A phenylalanine on a β-strand, ringed by a tyrosine, a histidine and several valines, marks the site considered here on a BON domain-containing protein from Hyphomicrobium. The binder is a nanobody, and both chains are numbered sequentially. Nothing is measured in a lab: structures and effects alike are computed predictions.

Target: MPLPMVRRWAIYRVNGEVFVQVGAQPSQGLAATEALRMASASGATHHIVEQIISRRAAIEQYARLQAMHL

Starting nanobody: QVQLVESGGGLVQPGGSLRLSCAASGFTVSTYTFAWFRQAPGKEREGVSWLWASGTSMTYVDSVKDRFTISRHNANNTVYLQMNMLKPEDTAIYYCAAVRFNIETDIVFRFSYWGQGTQVTVSS

The two are predicted to dock like this:
């Protein structure tokens, strides 16, 4: 049985031609709000992107982001 | 070997339209994240539009939002940038770029493959 897929909006910080995921939100509106807050705090451009990924991958990415203190 | 070749640039009047093509060889476009970048004379190269590997997400910088559309056509392994309502400030060399993006594992990436660019000039 395939793992359930989840829909979320990842937030990427743009540093030139390098992109770093710094968070994710369950809705586009929440992600846009958070991306604006992060852009104001850091001075860096942020983009949001819809992701449809496995639940396992989402949990693993969340854990990695927490470990990175971003 | 992986290669990206841009085409479709040219001279166009303000308010006109152009469609840029980025023909990919050496890989399948559906598994890569693509972007269009542009560089105007004397300026740093800037990202314009992104087509994320998830296949359903497109991102645009504010200055081109609602005027530019990025798309993918798998049958001919090509990515497009439709540019409408062109303005003189859109004048630049446009570059196609790509990166292999593993949606399940990658939280950091850098565009690895670049075309040689195609000139877009918007002038009366």
């Amino acid at each position: 049985m395939p793992l359930p897929m989840v829909r979320r909006w990842a937030i990427y910080r743009v540093n030139g031609e390098v992109f770093v995921q710094v968070g994710a939100q369950p809705s586009q509106g929440l992600a846009a709000t958070e991306a604006l807050r992060m852009a104001s705090a850091s001075g860096a451009t942020h983009h949001i992107v819809e992701q449809i990924i496995s639940r396992r991958a989402a949990i693993e990415q969340y854990a990695r982001l927490q470990a990175m203190h971003l | 070997q992986v290669q990206l070749v841009e085409s479709g640039g040219g001279l166009v009047q303000p308010g006109g339209s152009l469609r840029l093509s980025c023909a990919a060889s050496g890989f399948t476009v559906s598994t890569y994240t693509f972007a269009w970048f542009r560089q105007a004379p004397g300026k740093e190269r800037e990202g314009v539009s992104w087509l994320w590997a998830s296949g359903t997400s497109m991102t645009y910088v504010d200055s081109v939002k609602d005027r530019f559309t990025i798309s993918r056509h798998n049958a001919n392994n090509t990515v497009y940038l439709q540019m409408n309502m062109l303005k003189p400030e859109d004048t630049a060399i446009y570059y196609c770029a790509a990166v292999r993006f593993n949606i399940e594992t990658d939280i950091v990436f850098r565009f690895s493959y670049w075309g040689q660019g195609t000139q877009v000039t918007v002038s009366s």

That phenylalanine is the target's F19. The nanobody's CDR3 runs alongside its strand, pairing backbone to backbone with F19 and Q21, while CDR2 covers the target's F19, H47 and V49. Every replacement is made in the nanobody, and each variant is built from and compared with the incumbent, the best design so far.

F111Y is predicted to diminish binding. In CDR3, F111 packs against the target's F19, but the tyrosine variant cannot be placed reliably on the target. The added hydroxyl may be hard to accommodate in this nonpolar contact.

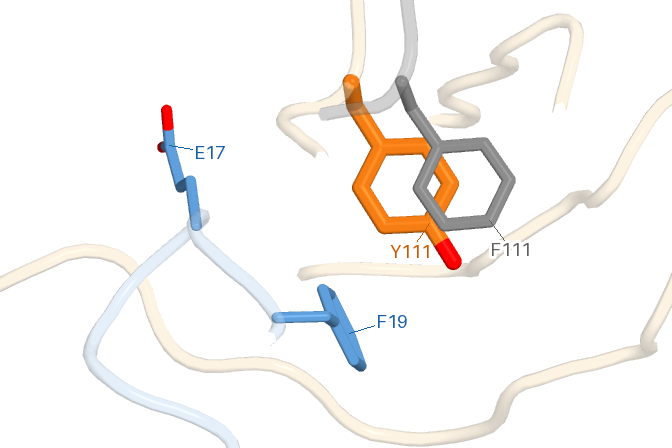
F111Y near target E17 and F19, with the old side chain gray, the new one orange and target residues blue. Here and below, any dashes link polar atoms that lie close in one sampled model; a bond that most other predictions lack is treated as absent in the text.

With S54N, predicted binding is about unchanged. The CDR2 serine only grazes the target's E50, whereas asparagine hydrogen-bonds to its backbone. A peripheral bond may do little more than replace one to water.

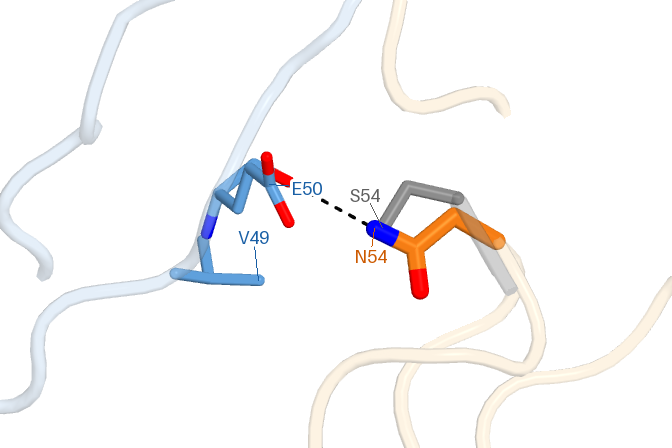
S54N beside target V49 and E50.

The variant combining W52N and I103L is expected to be a weaker binder. W52 in CDR2 covers the target's F19 and V49, and I103 in CDR3 rests on Q51. No dependable complex emerges. Losing the broad indole is a plausible cause, though either replacement could be responsible.

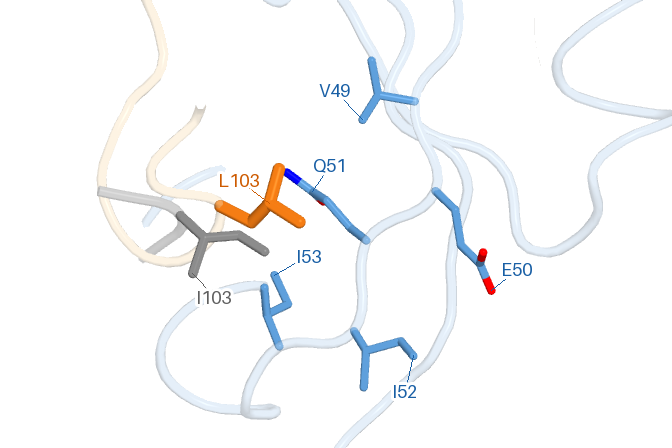
I103L beside the target strand from V49 to I53.

Together, T59I and F101E are predicted to diminish binding. T59 in CDR2 lies against the target's H47, and F101 in CDR3 against Y12. The variant's placement is uncertain. Putting a charge where two aromatic rings met could be costly, but that effect is not isolated.

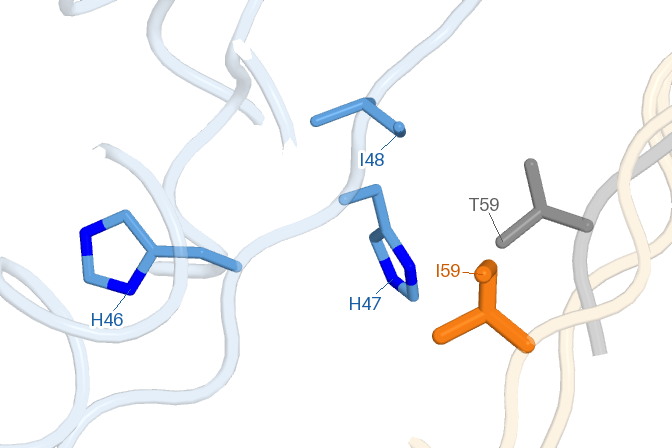
T59I near target H46, H47 and I48.

Pairing I103L with V108F also gives what is expected to be a weaker binder. L103 stops packing on the target's Q51, though its backbone now hydrogen-bonds there as well as to Q61. F108 meets the target's V20 just as valine did. Both lost residues are β-branched and may suit an extended CDR3 better.

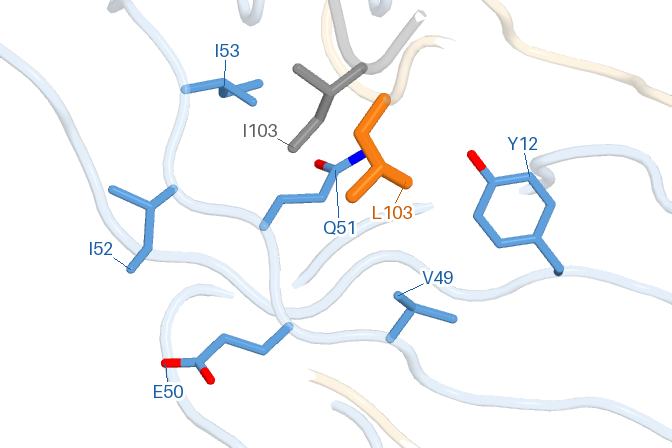
I103L with target Y12, Q51 and I53.

S57N leaves predicted binding much the same. The CDR2 serine brushes the target's V49 and E50, and asparagine settles against V49. A polar amide probably gains little from a valine's surface.

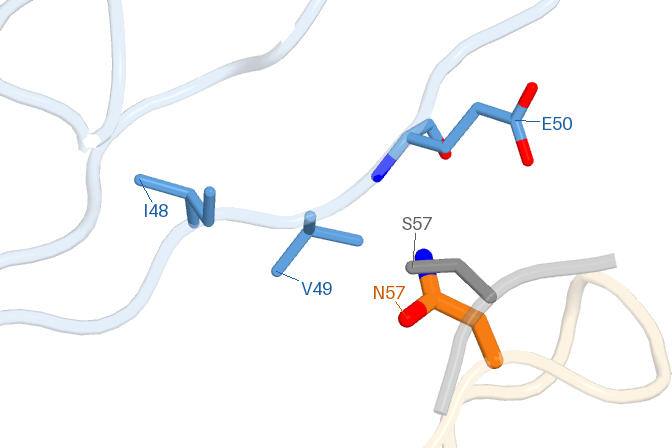
S57N near target I48, V49 and E50.

F111W is expected to make a weaker binder. The phenyl ring that lay on the target's F19 becomes a bulkier indole, and the model finds no convincing arrangement. Taken with tyrosine, this suggests a space closely fitted to phenylalanine.

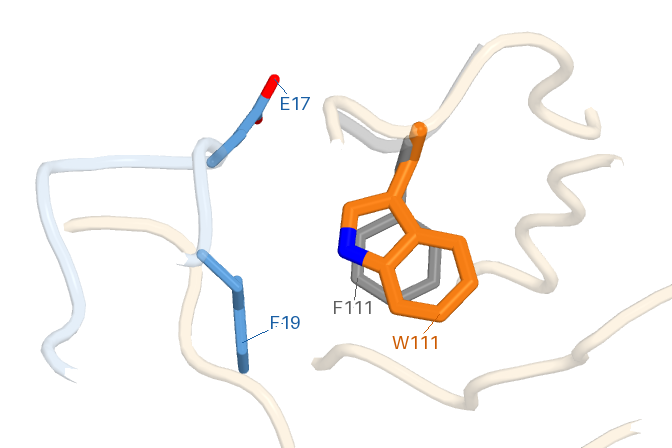
F111W beside target E17 and F19.

E104Y with F111L is predicted to diminish binding. In CDR3, E104 touches the target's helix at A57 and bonds through its backbone to Q61, while F111 meets F19. One replacement removes a charge and the other a ring, and with no trustworthy structure their effects cannot be separated.

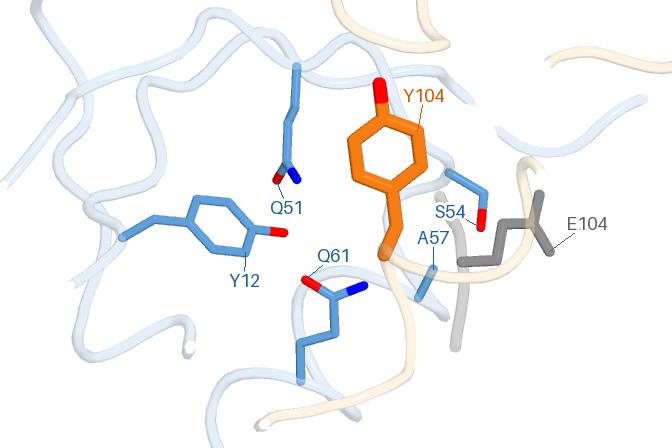
E104Y laid onto the earlier design's pose, near target S54, A57 and Q61.

For R110K, the prediction is essentially unchanged binding. Either CDR3 side chain packs on the target's V18, presumably through the aliphatic stem they share. The starting design is still the incumbent.

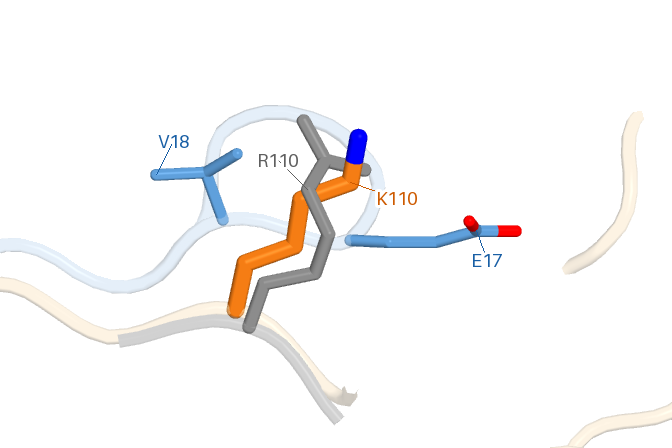
R110K next to target E17 and V18.

The combination of S54L and I107L is predicted to boost binding. L54 makes no lasting contact. L107 keeps the backbone pairing with the target's Q21 and the packing on Q21, Q61 and R64, but lets go of M68. Elsewhere, nanobody W52 reaches the target's Y12, and E104 hydrogen-bonds to the side chain and backbone of the target's S54. The interface may sit better overall, though neither replacement can be credited alone. Both pass into the new incumbent.

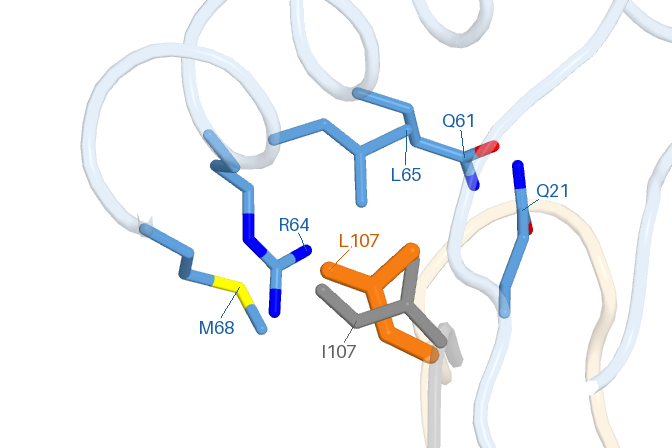
I107L among target Q21, Q61, R64 and M68.

L107F is expected to be a much weaker binder. The ring retains the target's Q21 and R64 but trades Q61 for L65 and M68. Nanobody I103 loses its hold on the target's I53 and Q61, and E104 loses its bond to the serine side chain. The larger residue appears to push CDR3 out of position.

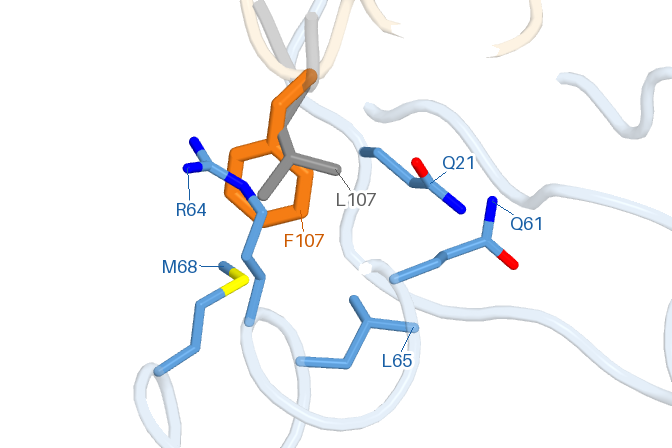
L107F among target Q21, Q61, R64, L65 and M68.

F109L is predicted to diminish binding. This CDR3 phenylalanine spans the target's Y12 and F19. Leucine keeps the packing and backbone pairing with F19 but misses Y12, as nanobody F101 now does too. A ring seems necessary to hold this aromatic cluster together.

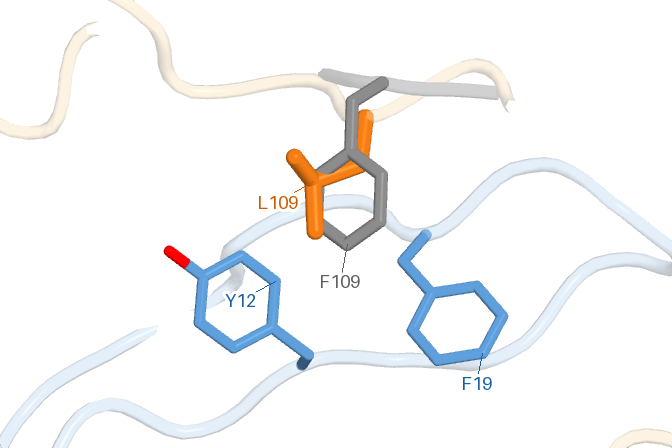
F109L with target Y12 and F19.

A steep fall in binding is predicted for E104R. Glutamate hydrogen-bonds to the target's S54 and contacts A57 and Q61. Arginine abandons them all for the target's I53 and the backbone of I52. The serine region probably favors a hydrogen-bond acceptor, a role arginine's side chain cannot fill.

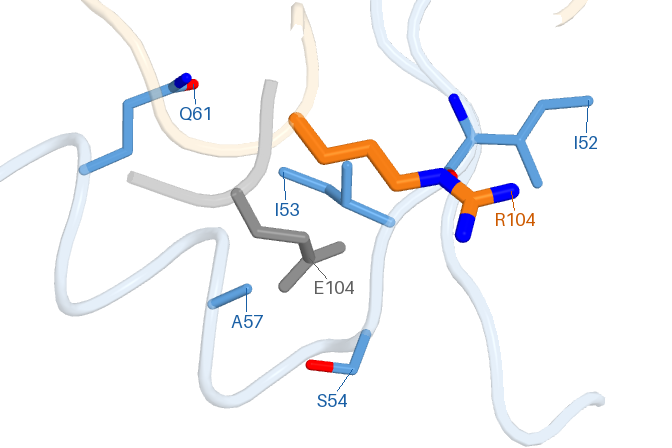
E104R near target I52, I53, S54, A57 and Q61.

S57F with L107G is expected to make a far weaker binder. F57 exchanges the incumbent's hydrogen bond to the target's E50 backbone for packing on W9, I48 and V49. G107 still pairs with Q21 but has no side chain to set against Q61 and R64, and nanobody W52 and F101 both leave the target's Y12. An empty space and a looser loop are plausible costs, although F57 may contribute.

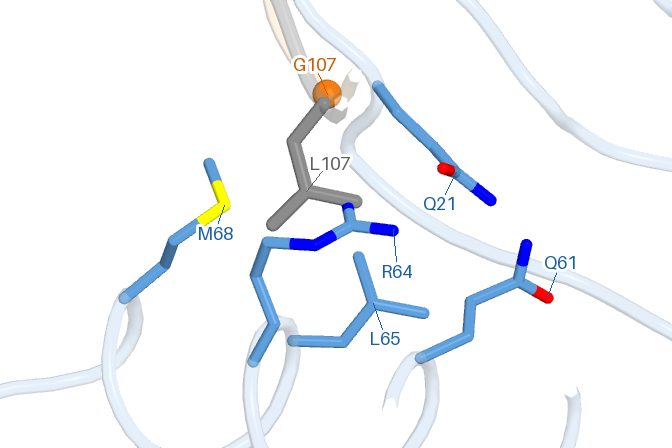
L107G near target Q21, Q61 and R64.

F109Y is predicted to boost binding. Tyrosine preserves the packing on the target's Y12 and F19 and the backbone pairing, with no hydrogen bond to the target evident for its hydroxyl. Around it, nanobody T33 reaches F19, W50 shifts from F19 to V14, and W52 adds H47. The benefit may come from this repacking, and Y109 joins the incumbent.

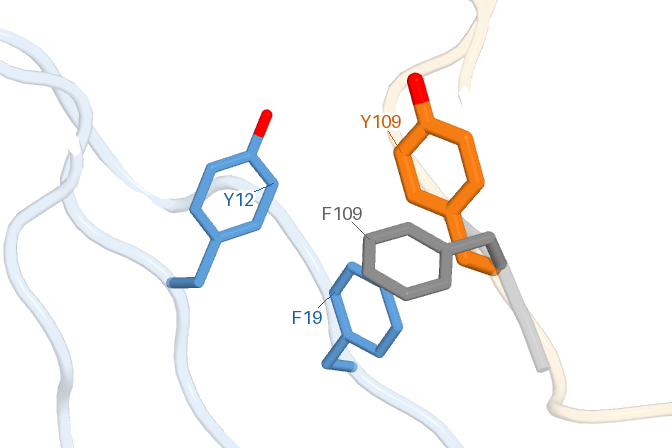
F109Y with target Y12 and F19.

W50T and W52Y together are predicted to diminish binding sharply. In CDR2, T50 gives up the target's V14 and H47 and only skims F19. Y52 keeps F19 and V49 and hydrogen-bonds to H47, but loses Y12. Nanobody T33, V99 and F101 also come off F19. The smaller pair apparently cannot cover what the tryptophans did.

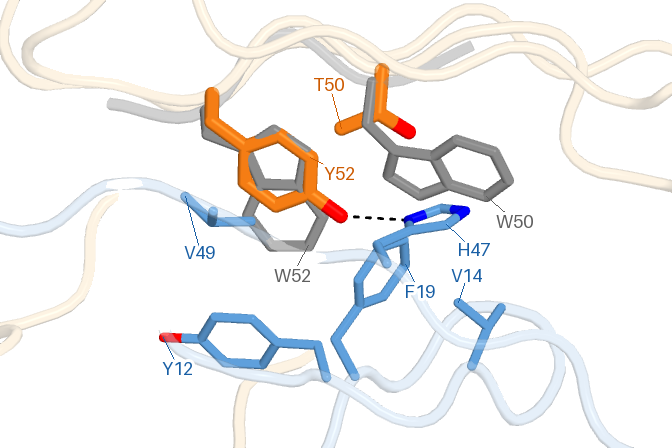
W50T and W52Y facing target Y12, V14, F19, H47 and V49.

The variant with L107I and F111L is expected to be a much weaker binder. I107 still meets the target's Q21, Q61 and R64, and L111 still meets E17 and F19, each with its backbone pairing intact. These contacts do not explain the drop. Fit may matter at either position, and the two are not separated.

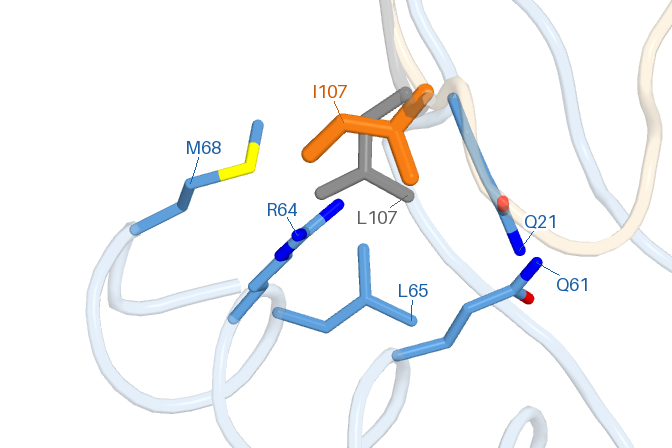
L107I among target Q21, Q61 and R64.

L54D is expected to be a stronger binder and becomes the incumbent. Neither residue touches the target consistently. Nanobody E104 gains packing on the target's S54, while S57 loses its bond to E50. Aspartate may suit an exposed CDR2 position better than leucine, but the contacts leave the gain unexplained.

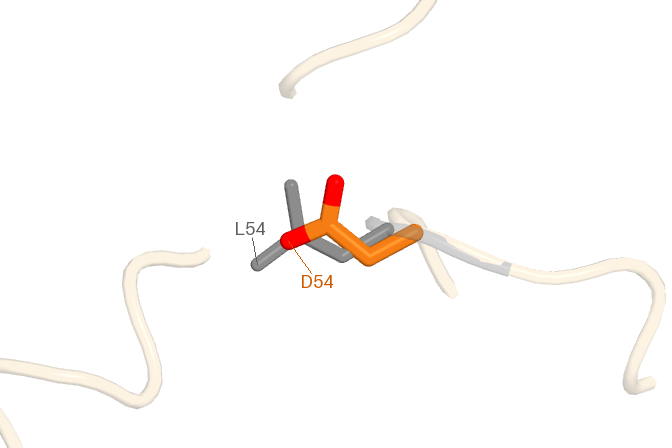
L54D, with no target residue close enough to be drawn.

The best design overall carries S54D, I107L and F109Y. Its interface is modelled with confidence, and it is expected to be a much stronger binder than the start.

Final nanobody: QVQLVESGGGLVQPGGSLRLSCAASGFTVSTYTFAWFRQAPGKEREGVSWLWADGTSMTYVDSVKDRFTISRHNANNTVYLQMNMLKPEDTAIYYCAAVRFNIETDLVYRFSYWGQGTQVTVSS

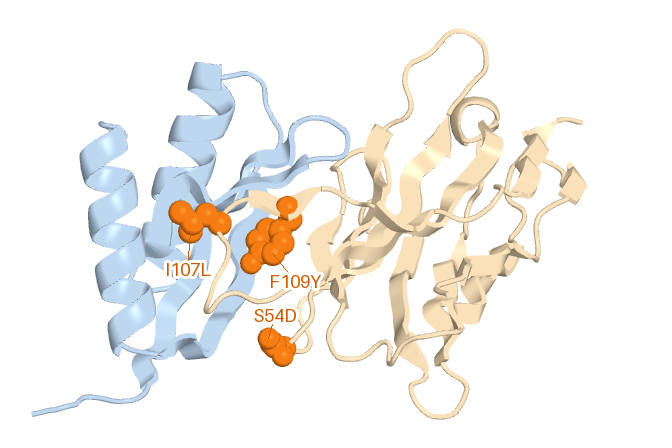
The whole final complex, with the target pale blue, the nanobody pale orange and side chains that differ from the start as orange spheres.

For this target, the predictions favor aromatic cover over Y12, F19 and H47, with CDR3 paired along the strand from E17 to Q21. In the nanobody, that means phenylalanine at 111 and a ring at 109, preferably tyrosine. W50, W52 and F101 are worth keeping, though they were changed only in paired replacements. Position 107 favors a medium aliphatic side chain such as leucine against the target's Q21, Q61 and R64, and position 104 favors glutamate beside the target's S54. Framework F37, R45 and W114 surround the target's E17, with R45 forming a salt bridge, but remain untested.

The edges are more forgiving: nanobody position 54 does well with aspartate, 57 accepts asparagine and 110 accepts lysine. The predictions argue against enlarging F111, removing the ring at 109, placing phenylalanine at 107, reversing the charge at 104 or shrinking both CDR2 tryptophans.